Substitutions in a minibinder against a response regulatory domain

The target is a response regulatory domain-containing protein from Alphaproteobacteria.

Target sequence: MTELCRVLYVDDDPDLRSMAELALGTVGGLAVTLCADGAQAPMLARVSQAQMVLLDVVMPGLDGPGTLAALRADDFTASLPVLFVTAKDTDAERAELLALGAVGVITKPLDLMGMAAQVKAIWAGLPGE

Starting binder sequence: DEDEDEDEDEDEVLFFKLMLKLLRRILARRGGPAEPVEEEMEELEEEIDNHKFEFSDLEKFAHKYLGDDEVERFFYLIFPQ

The predicted pose of the binder on its target:
């Protein structure tokens, strides 16, 4: 089992990107790469060697599902685990996001003190390679 | 464990410092006077380190520099209600 060290966080909201860097990086000790534009996510995931992508669902332009599809279409990022981040956490929305191939869903608002532990727990539960 | 009380104090210090860092980033993106904000934040960080800082001090600081809508948004980023 490889330890989680590097994550990509994709969200068009600069306040949420700042909060995610504090929660995952400062509190969680992860190397966080921030991405404002879903179209850039495959390139940034590749160059940062991200092990996991946290992906906002609603974004202008290329949204979360579109960004996931772009990640899956890129040979270098196709197998990366993806967590969706969403304000809506109904059973139906969760099921839809998981059906797209996400390994989990995180509900907004972001938990500054607890989010990193949640992400690490999801990582630890993934099938090993 | 005697260290549990110290760990809780250090978590509270970390939490307040992270809140000030988040506010600093929000204020920088919205413009406004940088020098007075930085000076006050240095004073508040010292109060946090000395355990003289309460949540009401954070609220006063946020309201001093942000409009009511922005303060509401800031606290929704942190406290799901």
């Amino acid at each position: 089992m490889t330890e989680l060290c590097r994550v990509l966080y994709v969200d068009d909201d600069p306040d949420l990107r700042s909060m995610a860097e504090l929660a995952l990086g400062t509190v969680g000790g992860l190397a966080v790469t921030l991405c404002a534009d879903g179209a850039q996510a495959p390139m940034l995931a590749r160059v940062s060697q991200a092990q996991m992508v946290l992906l906002d669902v609603v974004m202008p332009g290329l949204d979360g599902p579109g960004t996931l599809a772009a990640l899956r279409a890129d040979d270098f990022t196709a197998s990366l685990p993806v967590l969706f981040v969403t304000a809506k956490d109904t059973d139906a929305e969760r099921a839809e996001l998981l059906a797209l191939g996400a390994v989990g869903v995180i509900t907004k608002p972001l938990d500054l003190m607890g989010m990193a532990a949640q992400v690490k727990a999801i990582w630890a539960g993934l099938p090993g390679e | 464990d005697e260290d549990e009380d110290e760990d809780e104090d250090e978590d509270e210090v970390l939490f307040f410092k992270l809140m000030l860092k988040l506010l600093r980033r929000i204020l920088a993106r919205r413009g406004g006077p940088a020098e007075p904000v930085e000076e006050e934040m240095e004073e508040l960080e010292e109060e946090i380190d000395n355990h003289k800082f309460e949540f009401s001090d954070l609220e006063k600081f946020a309201h001093k520099y942000l409009g009511d809508d922005e303060v509401e948004r800031f606290f929704y980023l942190i406290f799901p209600q």

Every structure and every change in binding described here comes from prediction, not from measurement.

Problem. The starting design serves as the parent, the best design so far. Its Ile78, in helix 4, only grazes target Met19 and Leu110. What does p.Ile78Val do?

Solution. Predicted binding is unchanged, and the parent stays. Val78 rests against target Met19, while binder Met19 and Leu77 lose contact with target Leu112 and Met19, respectively. Either branched hydrophobic residue seems adequate here.

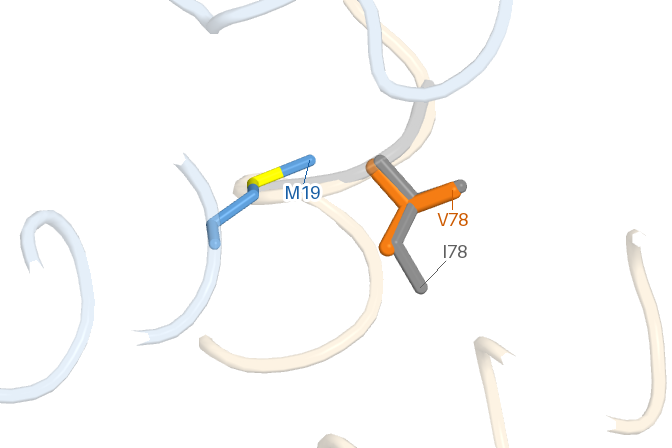
The p.Ile78Val substitution beside target Met19, with the old side chain in gray, the new one in orange and target residues in blue. In every panel, a dashed line is a polar contact in that particular model; only those that persist from model to model count as bonds in the text.

Problem. Binder Lys52 lies in a loop and has no lasting contact with the target. Does reversing its charge with p.Lys52Glu matter?

Solution. The substitution is predicted to be harmless but brings no gain, so it is not kept. Glu52 also stays clear of the target, which probably explains the indifference.

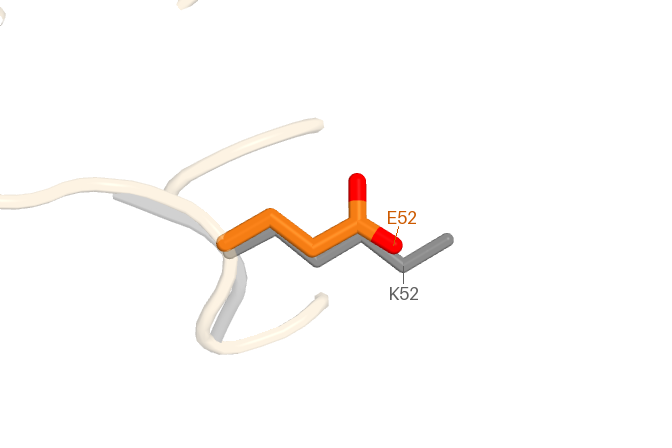
The p.Lys52Glu substitution, with the old binder laid onto the new pose and no target residue close enough to draw.

Problem. Val13, in binder helix 1, makes no steady contact with the target. What follows from p.Val13Gln?

Solution. The modelled interaction stays about as strong, and the parent stands. Gln13 finds no partner either, so this position appears to accept polar and nonpolar side chains alike.

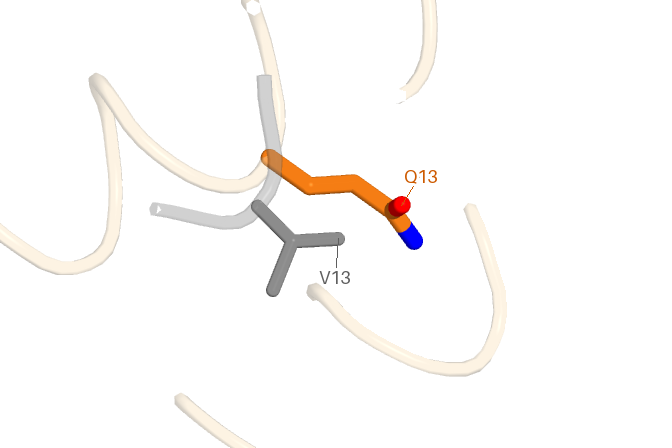
The p.Val13Gln substitution, with no target residue near enough to show.

Problem. Binder Leu14, in helix 1, lies against target Met113, while Met41, in helix 2, is off the interface. How does a variant with p.Leu14Arg and p.Met41Val fare?

Solution. Predicted binding is unchanged, and neither substitution is kept. Arg14 still meets target Met113, perhaps because its hydrocarbon stem can stand in for leucine, and Val41 remains out of contact. Binder Phe15 and Leu18 lose some packing at no evident cost.

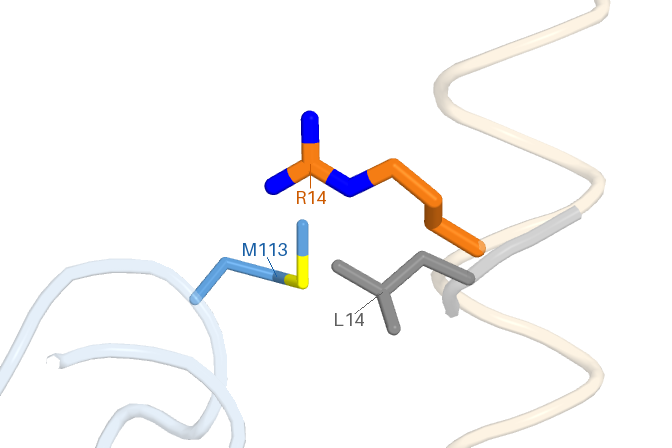
The p.Leu14Arg substitution next to target Met113.

Problem. Binder Arg29, in helix 1, packs against target Pro14 and Asp15, forms a salt bridge with Asp15, and hydrogen-bonds to Ser18 and the Pro14 backbone. Binder Pro80, in a loop, rests on target Pro109. What happens with p.Arg29Gln and p.Pro80Tyr together?

Solution. The pair is predicted to be harmless, and the parent remains. Gln29 keeps the Pro14 packing and Ser18 hydrogen bond but not the salt bridge, while Tyr80 only brushes Pro109. That bridge may be dispensable, although the second substitution could mask a cost.

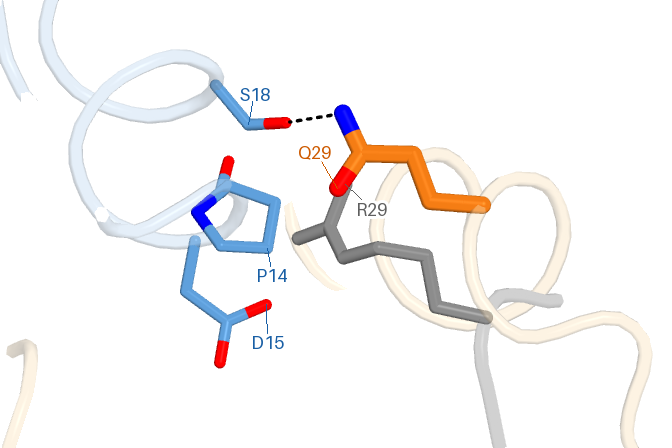
The p.Arg29Gln substitution with target Pro14, Asp15 and Ser18.

Problem. Glu72, in binder helix 4, has no regular partner on the target. What is the effect of shortening it with p.Glu72Asp?

Solution. There is no clear change in predicted binding, so the parent stays. Asp72 retains the charge and likewise makes no steady contact, presumably leaving the target little to notice.

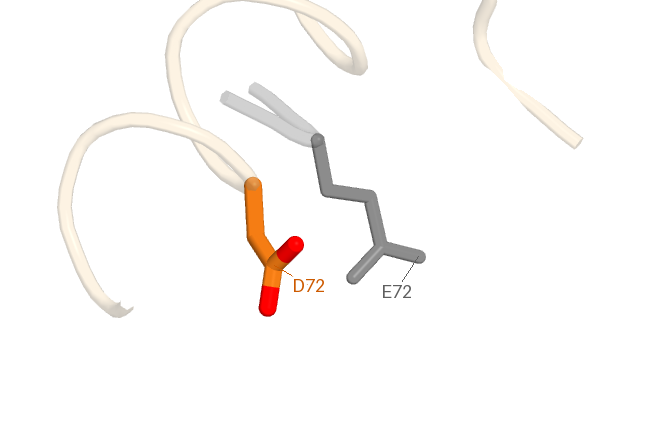
The p.Glu72Asp substitution, with no target residue within drawing range.

Problem. Binder Leu18, in helix 1, sits against target Leu22, Thr26 and Val27, and binder Leu77, in helix 4, against target Leu16 and Met19. What comes of p.Leu18Pro with p.Leu77Arg?

Solution. The modelled interaction gets weaker, and the variant is dropped. Its position on the target is too uncertain to assign contacts. Proline tends to disrupt a helix, and arginine would bring charge to a hydrophobic patch, so either or both could be responsible.

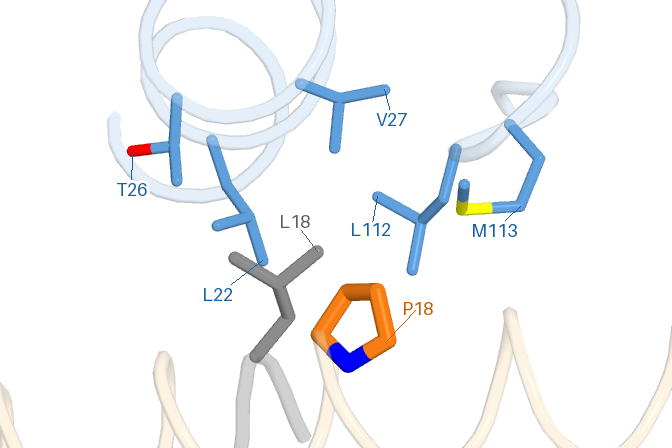
The p.Leu18Pro substitution with target Leu22, Thr26, Val27, Leu112 and Met113.

Problem. Arg30, in binder helix 1, does not consistently touch the target. What does an aromatic ring do here, in p.Arg30Phe?

Solution. Predicted binding is unchanged, and the substitution is set aside. Phe30 gains no steady contact, and neighboring Arg29 loses its packing on target Asp15 and its hydrogen bond to Ser18. The ring apparently has no target surface to cover.

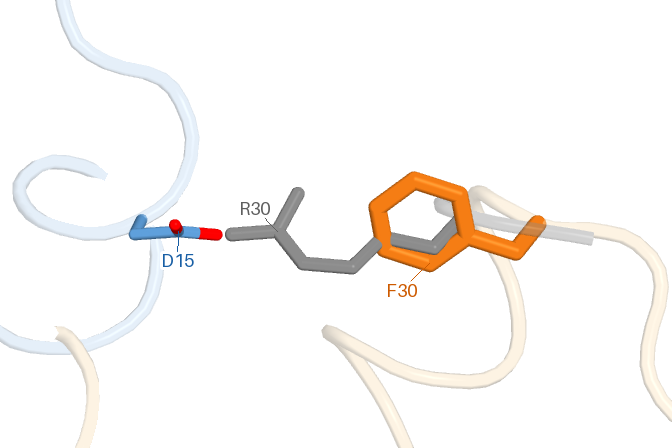
The p.Arg30Phe substitution near target Asp15.

Problem. Binder Phe15, in helix 1, leans on target Met113, while Asp69, in helix 4, has no steady contact. How does the binder respond to p.Phe15Glu and p.Asp69Gly?

Solution. Predicted binding is improved, and this variant becomes the parent. Glu15 still lies against target Met113, plausibly through its methylene groups, and Gly69 stays off the interface. The contacts do not explain the gain, and neither substitution can be credited alone.

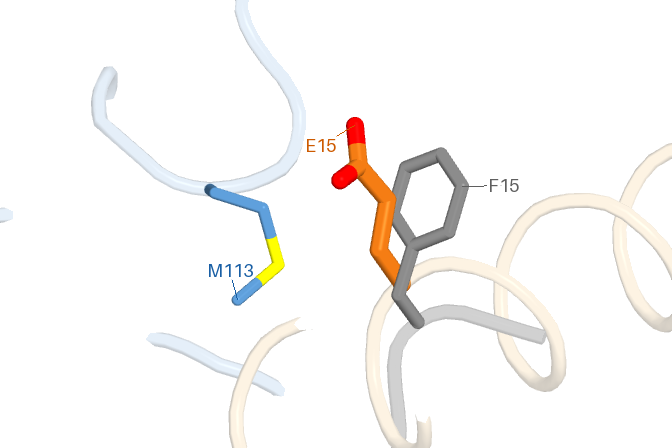
The p.Phe15Glu substitution beside target Met113.

Problem. In helix 1, binder Arg25 forms a salt bridge with target Glu21, hydrogen-bonds to the Ser18 backbone and lies against Leu22. Binder Arg29 touches target Pro14 and pairs with Asp15. What do p.Arg25Met and p.Arg29Gln do together?

Solution. They are predicted to weaken binding and are discarded. Met25 packs against target Ser18 and Leu22, and Gln29 touches Pro14 and hydrogen-bonds to its backbone and to Ser18, but both salt bridges are gone. The earlier tolerance of Gln29 suggests that losing Arg25, or both charges at once, causes the harm.

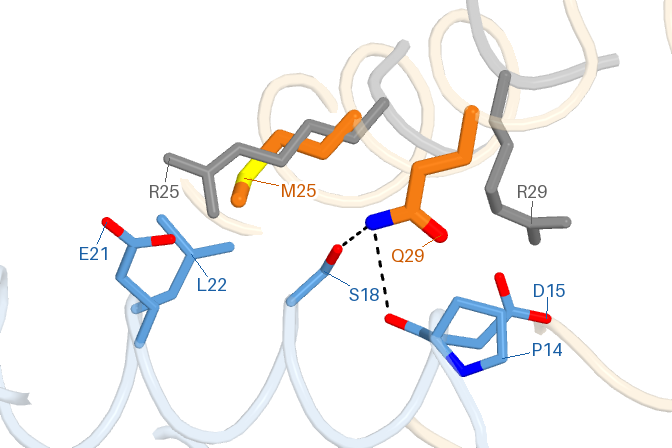
The p.Arg25Met and p.Arg29Gln substitutions with target Pro14, Asp15, Ser18, Glu21 and Leu22.

Problem. The parent's Glu15 rests on target Met113. What happens when p.Glu15Asp keeps the charge but removes a methylene group?

Solution. Predicted binding is greatly reduced, so Glu15 stays. No reliable binding arrangement emerges. Since phenylalanine and glutamate both reach target Met113, aspartate may be too short to offer it nonpolar surface, and its lower helix propensity could add to the loss.

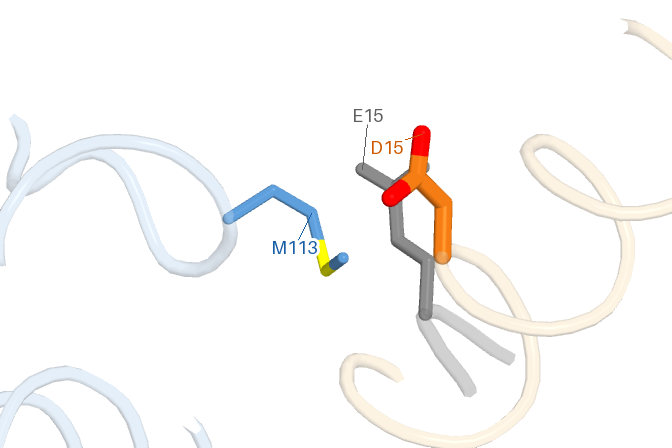
The p.Glu15Asp substitution with target Met113.

Problem. Binder Asp11, in helix 1, grazes target Met113. Binder Arg73, in helix 4, forms salt bridges with target Asp13 and Asp15 and packs against the latter. What is the result of p.Asp11Ser with p.Arg73Tyr?

Solution. The combination is predicted to be harmful and is not kept. Ser11 still just grazes Met113, and binder Leu18 picks up target Leu112. Tyr73 hydrogen-bonds to Asp13 and touches Asp15 but cannot form salt bridges, the likelier source of the loss.

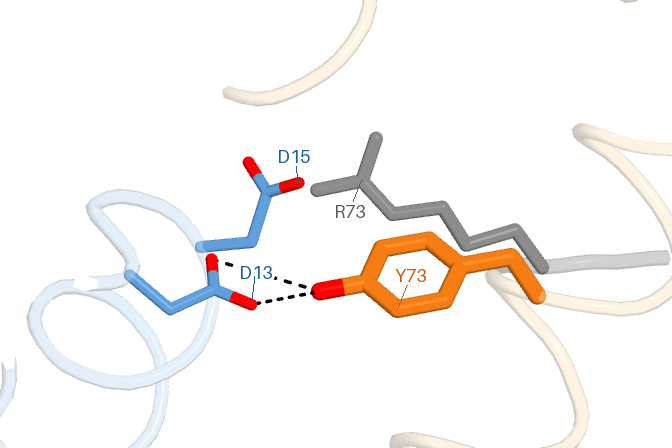
The p.Arg73Tyr substitution facing target Asp13 and Asp15.

Problem. Binder Lys21, in helix 1, lies against target Leu22. What does the charge reversal p.Lys21Glu bring?

Solution. The modelled interaction gets stronger, and this variant is the new parent. Binder Glu21 keeps the contact with target Leu22, while Arg25 loses its hydrogen bond to the target Ser18 backbone. These contacts do not account for the gain. Possibly the glutamate steadies the helix by pairing with Arg25, a turn away.

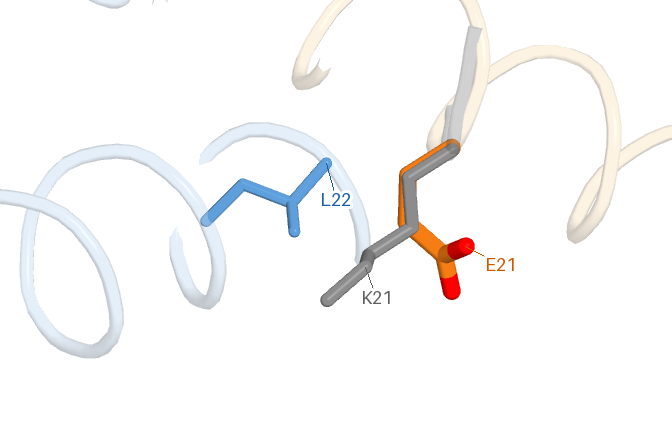
The p.Lys21Glu substitution beside target Leu22.

Problem. Binder Arg73 still pairs with target Asp13 and Asp15. What does p.Arg73Tyr do on its own?

Solution. Predicted binding is reduced, and arginine is retained. Tyr73 again hydrogen-bonds to Asp13 and rests on Asp15, while binder Ile78 slips off target Met19. With the substitution isolated, it appears that a neutral hydrogen-bond donor cannot replace a positive charge beside these aspartates.

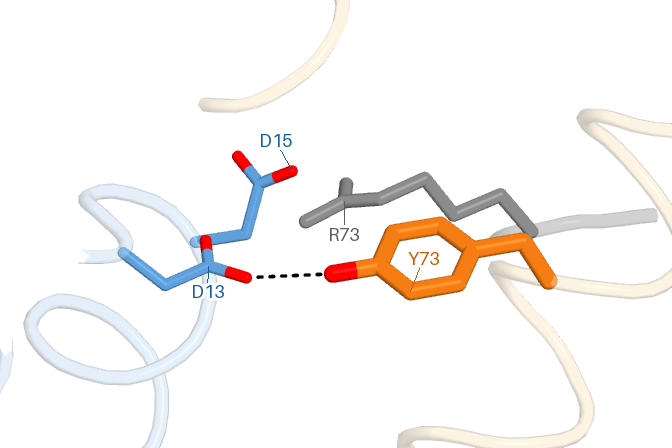
The p.Arg73Tyr substitution with target Asp13 and Asp15.

Problem. Binder Leu22, in helix 1, nestles against target Ser18, Met19 and Leu22, while Phe79, in a loop, skims target Pro109. How do p.Leu22Met and p.Phe79Met fare?

Solution. Together they are predicted to strengthen binding, and both enter the parent. Met22 keeps the leucine's contacts and also reaches target Asp15, while Met79 still only skims Pro109. A longer, flexible side chain may fit better at 22, but this variant cannot separate the two effects.

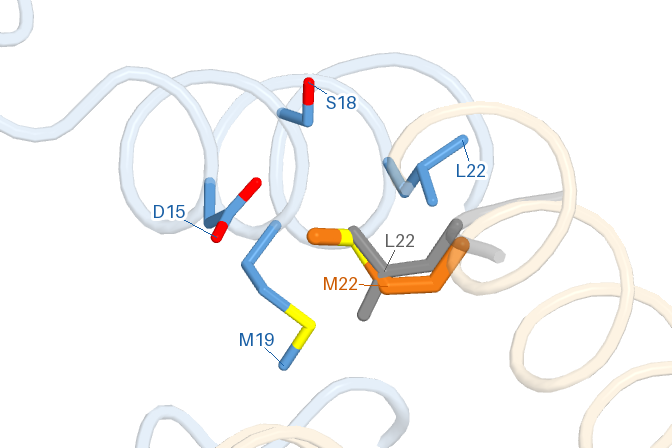
The p.Leu22Met substitution among target Asp15, Ser18, Met19 and Leu22.

Problem. Phe75, in binder helix 4, has no sustained contact with the target. What follows from p.Phe75Met?

Solution. The substitution is predicted to be helpful and is carried forward. Met75 makes no steady contact either, so the interface offers no explanation. An effect on the binder's own packing is possible.

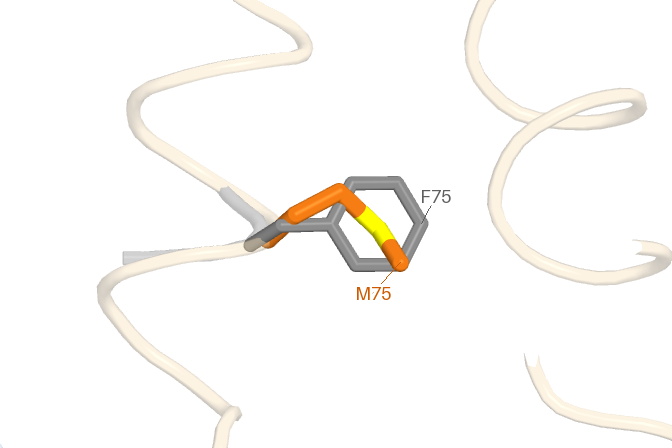
The p.Phe75Met substitution, with no target residue close enough to appear.

Problem. Binder Met22 touches target Asp15, Ser18, Met19 and Leu22. What happens if p.Met22Leu restores the original residue?

Solution. Predicted binding is unchanged, and the parent keeps Met22. The leucine touches only target Ser18 and Met19, so methionine's extra reach seems to matter little. The earlier gain may owe more to Met79, although the parent has since changed.

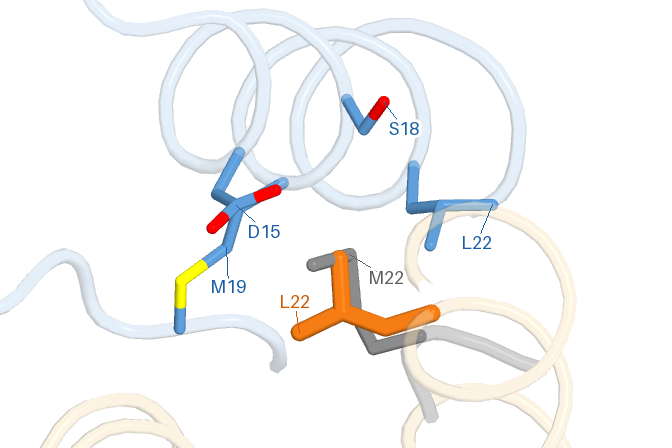
The p.Met22Leu substitution with target Asp15, Ser18, Met19 and Leu22.

Problem. Binder Phe16, in helix 1, is off the interface, and Ile78 lightly touches target Met19. What do p.Phe16Tyr and p.Ile78Val do together?

Solution. The modelled interaction gets stronger, and both are kept. Tyr16 has no steady contact, Val78 only grazes target Met19, and binder Gln81 shifts from target Pro109 to Asp111. Valine alone made no difference in the starting design, which hints at Tyr16 or the combination, but the cause is unclear.

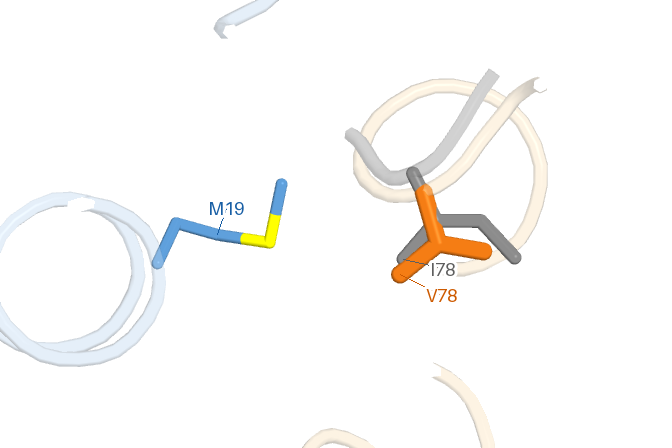
The p.Ile78Val substitution near target Met19.

This last variant is the best overall, with a confidently modelled interface and predicted binding greatly improved over the start. It carries p.Phe15Glu, p.Phe16Tyr, p.Lys21Glu, p.Leu22Met, p.Asp69Gly, p.Phe75Met, p.Ile78Val and p.Phe79Met.

Final binder sequence: DEDEDEDEDEDEVLEYKLMLEMLRRILARRGGPAEPVEEEMEELEEEIDNHKFEFSDLEKFAHKYLGDGEVERFMYLVMPQ

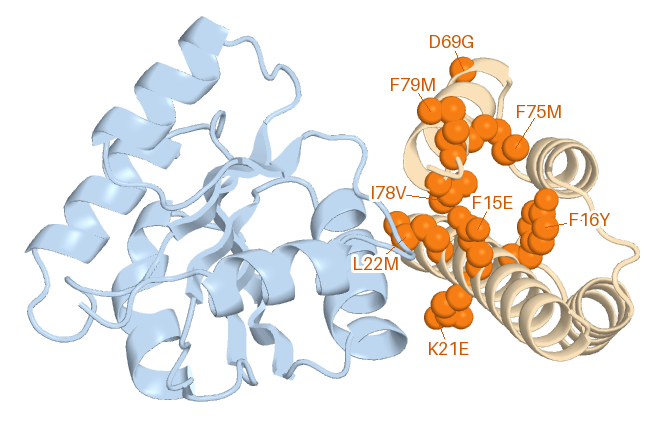
The final complex, with the target in pale blue, the binder in pale orange and side chains that differ from the start as orange spheres.

What does this target want from a binder? The predictions favor helices 1 and 4 presenting positive charge to its acidic residues: binder Arg73 to target Asp13 and Asp15, and Arg25 to target Glu21, with Arg29 a seemingly more dispensable partner for Asp15. They also favor hydrophobic packing, with binder Leu18 at target Thr26, methionine or leucine at 22 against target Ser18 and Met19, and Leu77 at target Leu16 and Met19. Binder positions 14 and 15 appear to need enough length to cover target Met113, and glutamate is preferred to lysine at binder position 21.

The predictions argue against aspartate at binder position 15, tyrosine at 73, removing the arginines at 25 and 29 together, and combining proline at 18 with arginine at 77. They also suggest that positions off the interface, such as 75, can matter.